# Mutating a nanobody against fungal nuclear transport factor 2

The starting design is a 123-residue nanobody with no reliably predicted position on its target, a fungal nuclear transport factor 2. All structures and effects described here come from a structure prediction model rather than measurement, and real binding may differ.

Target sequence: MSDFQAIAVEFVKHYYNTFDTDRASLVGLYRDNSMLTFQGSQHLGAASIAEKLVSLPFQKVQHHYNPPDAQPTANGIIVLVTGQLAVDGDADRPLGFSQAFHLVQDPAGQWFVYNDIFNLVVV

Starting nanobody: QVQLVETGGGLVQAGGSLRLSCVASGGAVSSYSMGWFRQAPGKERDFVAGILSGSDTTYYQDSVKGRFTISRDNAKNTVYLQMNSLKPEDTAVYYCKALRFTSDGGLKLLDVWGRGTLVTVSS

Predicted starting complex, target first:
């Protein structure tokens, strides 16, 4: 096993900590060629993605996720996360979710989220 | 900058035990996902054991399960690898690794290796 699994675990911790504390700042994790598919709706580019995430109707959110699965790709790491999220005003009915990320490095070796697919799931 | 120094390597007979230590400076081990890797002569560097930031969940390469234990002592800023029932195939240079993603003008991976410590297991 190489360290792609360890990288994926650390990324997921960072992503959800940022999401749950200041999700507007997630814009810095995406690029102009990144795509988010959120519940079937596609958003291209860091600004459009950040706009979608900020528009979500939560005041407080908390992700409680299982250890992620990861695989190396030609250009990076694909990551699958499953878990539940708790939102304010409905803390006794957590929502199930799955989310897939494709983390890639640019030619300078800097990481970003190239693909992001998010779905709420029935639990 | 976190810096890692491994100690505790040496020559040991098959069936014996060693404890490796990875002492960190310039950062708290509790803030990082930590791992042990090893490299036998002529081989690629292989994952051995990991301990996740936050949860302290541990995970192991199949060949070392039940024989090796990773642990973290935050008060001593140290990660350990307890190696029992050692076999000649465990002979390698053992490396400690720290991982953390941050968002500081974009997604950044802090990816730090120690210098390594040699473990030789004689038959």
């Amino acid at each position: 096993m190489s360290d792609f699994q360890a990288i994926a675990v650390e990324f997921v911790k960072h992503y959800y900590n940022t999401f749950d504390t200041d999700r507007a700042s997630l814009v810095g994790l995406y690029r102009d060629n990144s795509m988010l598919t959120f519940q079937g709706s596609q958003h291209l580019g860091a600004a459009s993605i950040a706009e979608k995430l900020v528009s979500l109707p939560f005041q407080k959110v908390q992700h409680h996720y299982n250890p992620p699965d990861a695989q190396p790709t030609a250009n990076g790491i694909i990551v699958l996360v499953t878990g539940q999220l708790a939102v304010d005003g409905d803390a006794d009915r957590p929502l199930g979710f799955s989310q897939a990320f494709h983390l890639v490095q640019d030619p300078a070796g800097q990481w970003f989220v190239y693909n992001d697919i998010f779905n709420l799931v029935v639990v | 900058q976190v810096q890692l120094v491994e100690t505790g390597g040496g020559l040991v007979q098959a069936g014996g035990s060693l404890r490796l230590s990875c002492v960190a400076s310039g950062g708290a081990v509790s803030s990082y996902s930590m791992g042990w890797f090893r490299q036998a002569p002529g081989k690629e560097r292989d994952f051995v054991a990991g301990i996740l930031s936050g949860s302290d969940t541990t995970y192991y390469q199949d060949s070392v399960k039940g024989r090796f234990t990773i642990s973290r002592d935050n008060a001593k800023n140290t990660v350990y690898l307890q190696m029992n029932s050692l076999k000649p195939e465990d002979t390698a240079v053992y490396y400690c690794k720290a991982l953390r993603f941050t968002s500081d003008g974009g997604l950044k991976l802090l990816d730090v290796w120690g210098r390594g410590t040699l473990v030789t297991v004689s038959s």

Residues are numbered sequentially along each chain, not by an antibody scheme. Each candidate adds one mutation to the reference, the best design so far. CDR1, CDR2 and CDR3 are the nanobody's variable loops.

## 1. Leucine 107 to tyrosine

The binder's Leu107 lies in CDR3 and has no assignable contacts. If it becomes tyrosine, the nanobody is predicted to bind worse. Placement on the target remains uncertain, so contacts cannot explain the loss. The reference stays.

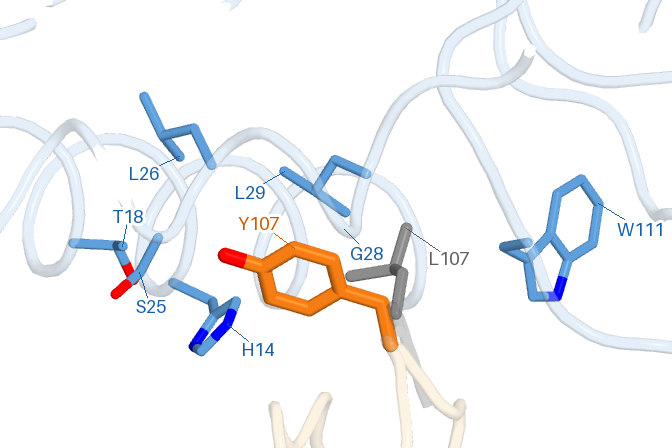
Leucine 107 (gray) to tyrosine (orange), with target residues in blue, including His14, Leu29 and Trp111. The close-ups each come from a single predicted structure, whose polar contacts are dashed; the text goes by what most predictions agree on, which may be fewer bonds.

## 2. Leucine 107 to methionine

Given methionine in place of the same leucine, the candidate is expected to bind about as well as the reference. It too lacks a settled position and is not kept. Methionine may simply resemble leucine more closely than tyrosine does, being nonpolar and similar in size.

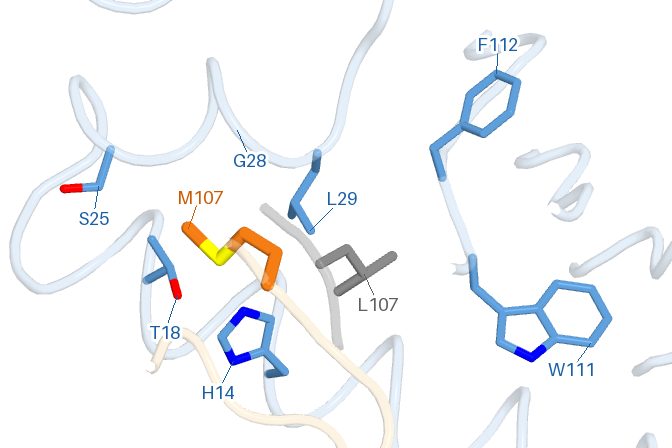
Leucine 107 to methionine, with target residues including His14, Leu29 and Trp111.

## 3. Phenylalanine 101 to threonine

The binder's Phe101, also in CDR3, has no known partners in this reference. For the threonine candidate, predicted binding weakens, and the mutation is dropped. Threonine offers much less nonpolar surface, which may matter, but there is no dependable complex to show it.

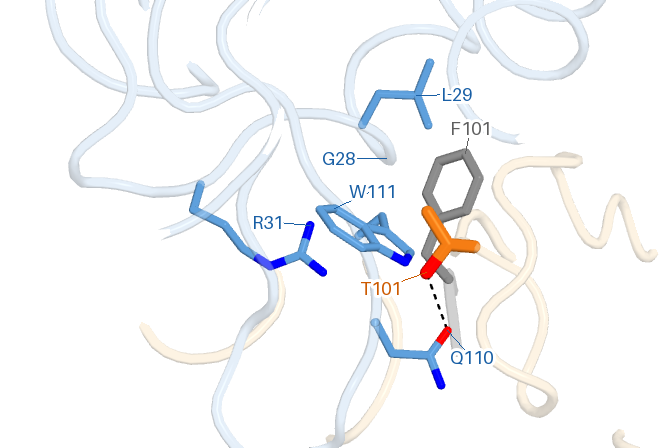
Phenylalanine 101 to threonine, with the old binder laid onto the new pose near target Leu29, Arg31 and Trp111.

## 4. Serine 31 to arginine

The binder's Ser31 is a small CDR1 residue whose contacts are likewise undefined. Mutation to arginine makes little difference to predicted binding. The long, positive side chain brings no clear placement, and serine stays.

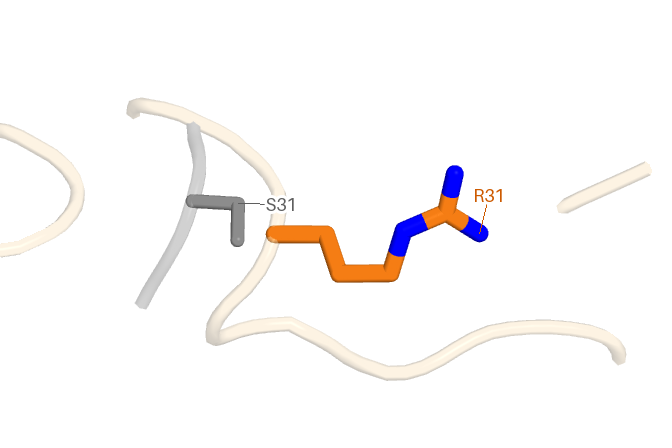
Serine 31 to arginine, with no target residue close enough to draw.

## 5. Phenylalanine 101 to asparagine

If the binder's Phe101, still without assigned partners, becomes asparagine, binding is predicted to worsen. The complex remains unresolved and the reference is unchanged. Two smaller, polar replacements have now lost ground, suggesting that the ring is useful.

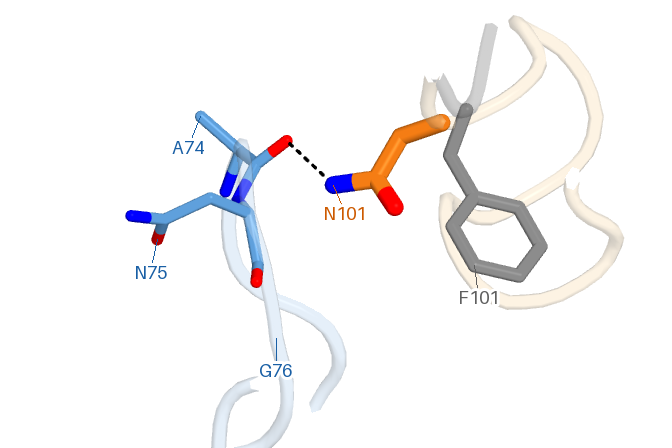
Phenylalanine 101 to asparagine, with the old binder laid onto the new pose near target Ala74, Asn75 and Gly76.

## 6. Glycine 106 to threonine

The binder's Gly106, in CDR3, has no side chain and no established contacts. Given threonine here, the candidate is expected to surpass the reference in binding, and it becomes the new reference.

The nanobody now takes a definite position, although Thr106 only grazes target Gly28. So light a contact hardly explains the gain. Threonine allows fewer backbone conformations than glycine and may steady the loop.

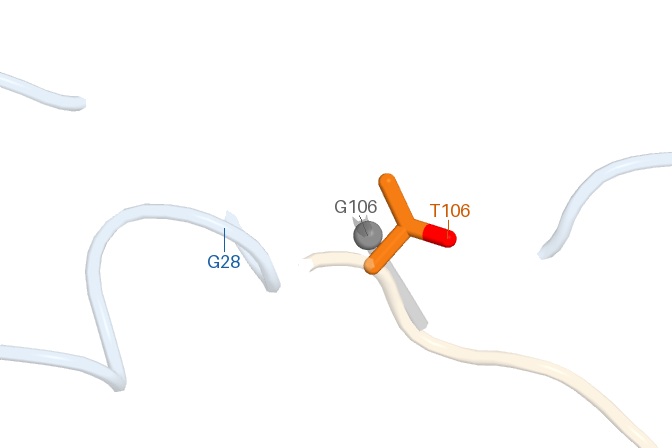
Glycine 106 to threonine, with target Gly28.

## 7. Leucine 109 to glycine

In the new reference, Leu109 of CDR3 rests against target Trp111. For the glycine candidate, predicted binding drops sharply and the defined placement disappears. Removing the side chain probably sacrifices hydrophobic contact with the tryptophan while loosening the loop. Leucine is retained.

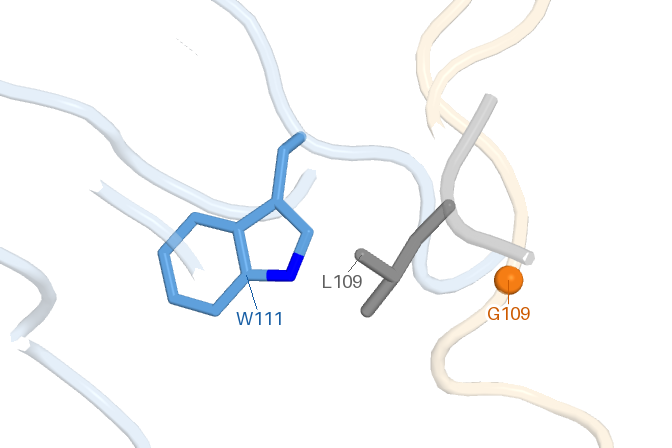
Leucine 109 to glycine, with target Trp111.

## 8. Leucine 99 to tryptophan

Leu99 of CDR3 lies against Ala6 and Ile7 on a target helix. Mutation to tryptophan makes predicted binding far worse, and it is discarded. The nanobody can no longer be placed reliably, perhaps because the fused rings are too broad for the space beside the helix.

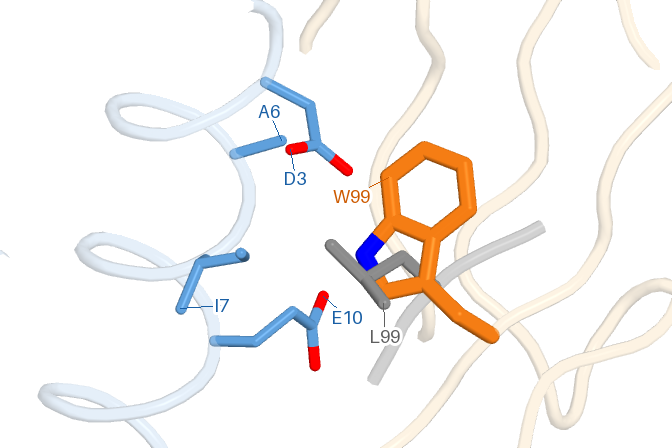
Leucine 99 to tryptophan, with target Asp3, Ala6, Ile7 and Glu10.

## 9. Tyrosine 32 to arginine

Tyr32 of CDR1 just brushes target Glu10. If it becomes arginine, the nanobody is predicted to bind far better. The reference now carries both Arg32 and Thr106.

Arg32 itself makes only glancing contact with target Glu10 and Lys13. Elsewhere, binder Tyr59 gains packing and a hydrogen bond with target Asp3, binder Leu99 reaches target Glu10, and binder Lys97 loses its salt bridge to Asp3. The gain may reflect a positive charge near the acidic Glu10, the wider adjustment of the interface, or both.

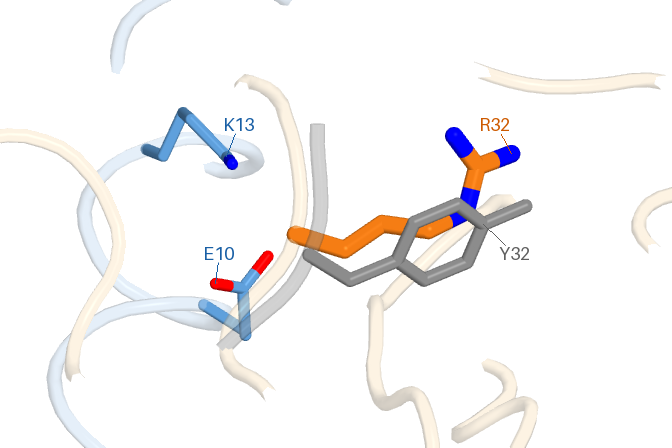
Tyrosine 32 to arginine, with target Glu10 and Lys13.

## 10. Glycine 105 to glutamate

Gly105 of CDR3 lightly touches target Gly28. Given glutamate here, the candidate is expected to bind far more weakly than the reference, so glycine stays. No dependable complex emerges. The loop may need a backbone shape that glycine adopts easily, or may tolerate negative charge poorly.

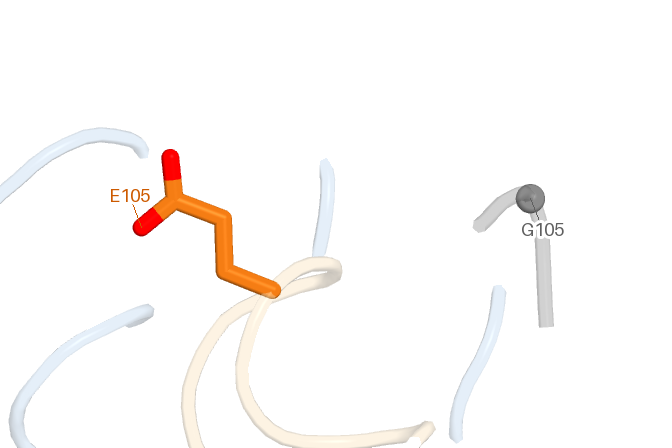
Glycine 105 to glutamate, laid onto the earlier pose, with no target residue close enough to draw.

## 11. Arginine 32 to asparagine

The binder's Arg32 sits just within reach of target Glu10 and Lys13. For the asparagine candidate, predicted binding falls steeply and placement becomes uncertain. Arginine is kept. Its advantage over both tyrosine and asparagine suggests that charge and reach matter more here than polarity alone.

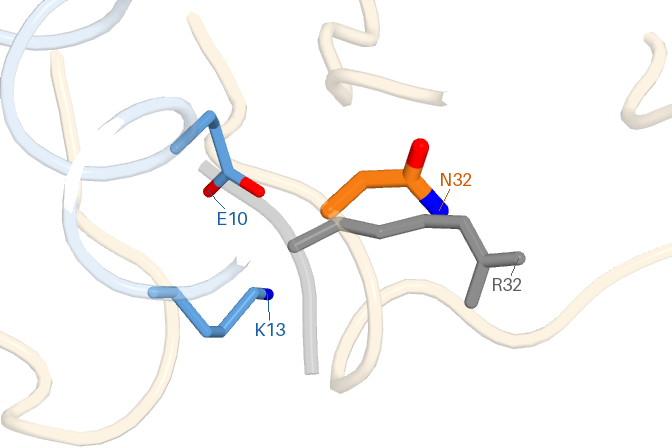
Arginine 32 to asparagine, with target Glu10 and Lys13.

## 12. Phenylalanine 101 to isoleucine

The binder's Phe101 now nestles among target Ile7, Glu10, Phe11, His14 and Trp111. Mutation to isoleucine greatly weakens predicted binding and is not kept. The nanobody loses its clear position even though isoleucine is hydrophobic. Together with the threonine and asparagine results, this suggests that the aromatic-rich pocket prefers a large, flat ring.

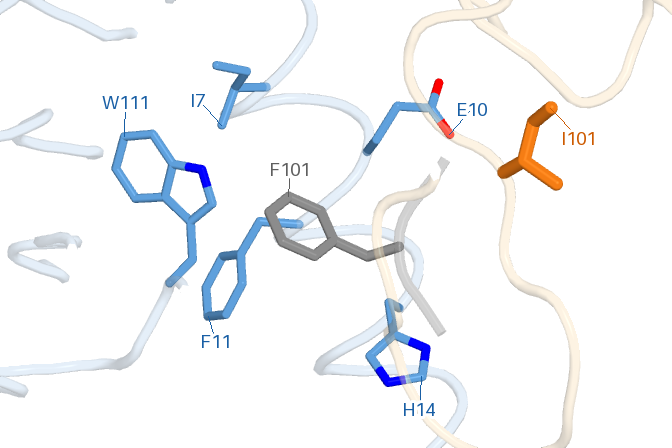
Phenylalanine 101 to isoleucine, laid onto the earlier pose, with target Ile7, Glu10, Phe11, His14 and Trp111.

## 13. Serine 103 to aspartate

Ser103 of CDR3 forms a hydrogen bond with target His14. If it becomes aspartate, binding is predicted to be much worse, so the reference stands.

The complex remains defined, but Asp103 only skims His14. Binder Leu107 loses its backbone hydrogen bond to target Gly28, and binder Tyr59 lets go of target Asp3. Binder Lys97 regains its salt bridge to Asp3 and Leu107 meets target Phe112, apparently without compensating. The larger, charged carboxylate probably cannot stand in for the hydroxyl without shifting the loop.

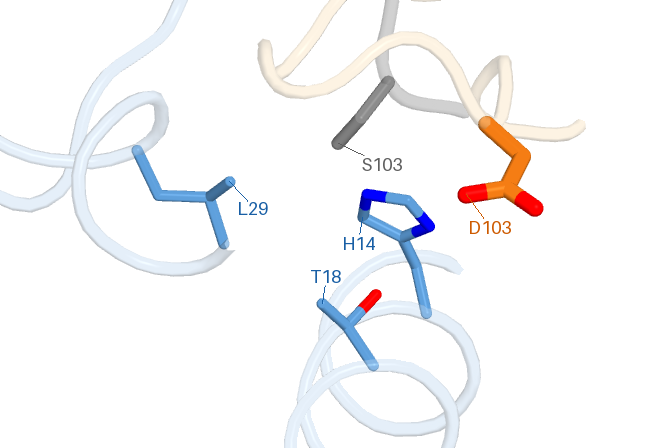
Serine 103 to aspartate, with target His14, Thr18 and Leu29.

## 14. Serine 31 to arginine

In the current reference, the backbone of binder Ser31 forms a hydrogen bond with target Lys13. For the arginine candidate, predicted binding declines greatly, and serine stays.

The nanobody has no reliable placement, possibly because another positive charge is unwelcome beside its own Arg32 and target Lys13. The same mutation is roughly neutral in candidate 4, which lacks Arg32 and has no defined interface to disturb. A mutation's effect depends on its background.

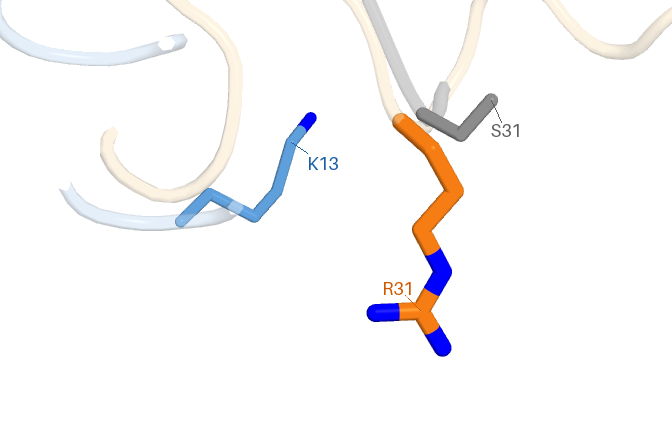
Serine 31 to arginine, laid onto the earlier pose, with target Lys13.

## 15. Leucine 52 to phenylalanine

Leu52 of CDR2 covers Gln5, Ala6 and Val9 on the target helix. Mutation to phenylalanine makes modelled binding far weaker and is set aside. The complex is no longer well defined. A rigid ring may fit poorly where the smaller leucine lies close against the helix.

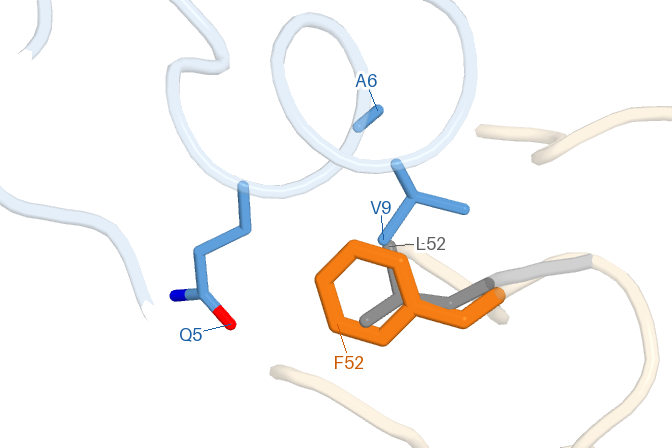
Leucine 52 to phenylalanine, laid onto the earlier pose, with target Gln5, Ala6 and Val9.

## 16. Leucine 99 to tyrosine

The binder's Leu99 contacts target Ala6, Ile7 and Glu10. Given tyrosine here, the candidate is expected to bind better than the reference, and it takes over that role.

Tyr99 keeps the contacts with Ala6 and Ile7, gives up Glu10, and adds packing and a hydrogen bond with target Asp3. Binder Tyr59 releases Asp3, while binder Lys97 restores its salt bridge to it. In the nanobody framework, Phe37 now meets Asp3 and Phe47 meets target Ser2. Tyrosine's narrower ring and terminal hydroxyl may explain why it helps where tryptophan does not, although the two are tested in different backgrounds.

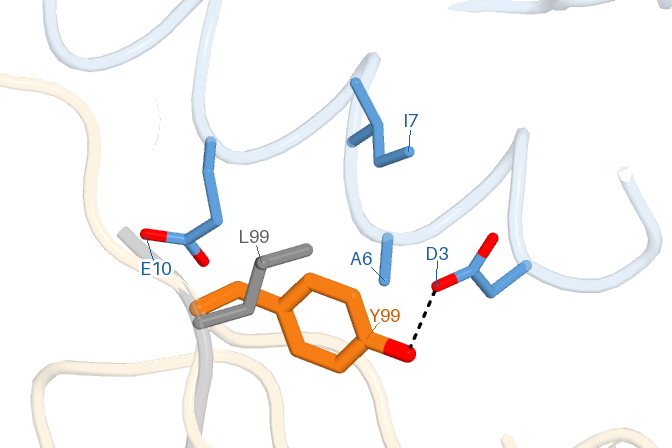
Leucine 99 to tyrosine, with target Asp3, Ala6, Ile7 and Glu10.

## The resulting design

The best design is candidate 16, which combines glycine 106 to threonine, tyrosine 32 to arginine and leucine 99 to tyrosine. It has a confidently modelled interface and is predicted to bind far better than the start.

Final nanobody: QVQLVETGGGLVQAGGSLRLSCVASGGAVSSRSMGWFRQAPGKERDFVAGILSGSDTTYYQDSVKGRFTISRDNAKNTVYLQMNSLKPEDTAVYYCKAYRFTSDGTLKLLDVWGRGTLVTVSS

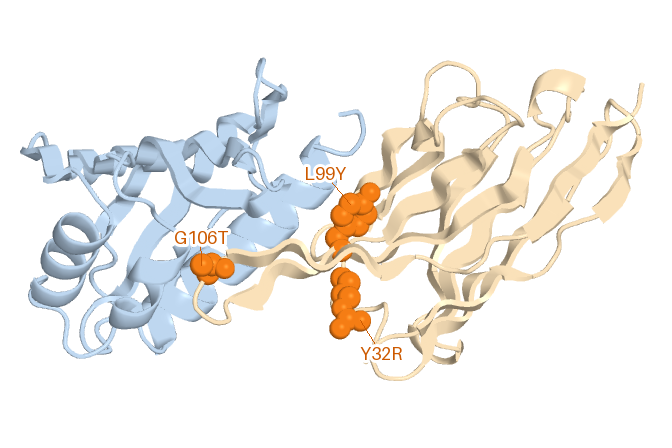
The whole final complex, with the target pale blue, the binder pale orange and the mutated side chains Arg32, Tyr99 and Thr106 as orange spheres.

## What this target wants from a binder

The predictions favor a hydrophobic CDR3 surface over target Ile7, Phe11, Leu29 and Trp111. The binder supplies phenylalanine at 101 and leucines at 107 and 109, supported by hydrogen bonds from a small serine at 103 to target His14 and from the backbone at 107 to target Gly28. Threonine is preferred to glycine at 106.

Along the target's first helix, they favor a long, positive arginine at binder position 32 and a compact leucine at 52. Binder Ser33 and Ser53 form hydrogen bonds with target Glu10, though neither is tested by mutation. Target Asp3 is met by binder Tyr99, with its ring and hydroxyl, and by the positive Lys97.

On the binder, the predictions argue against smaller, nonaromatic residues at 101, glycine at 109, and acidic residues at 103 or 105. They also disfavor arginine at 31 once the interface is established, and added bulk in the form of phenylalanine at 52, tryptophan at 99 or, in the starting design, tyrosine at 107.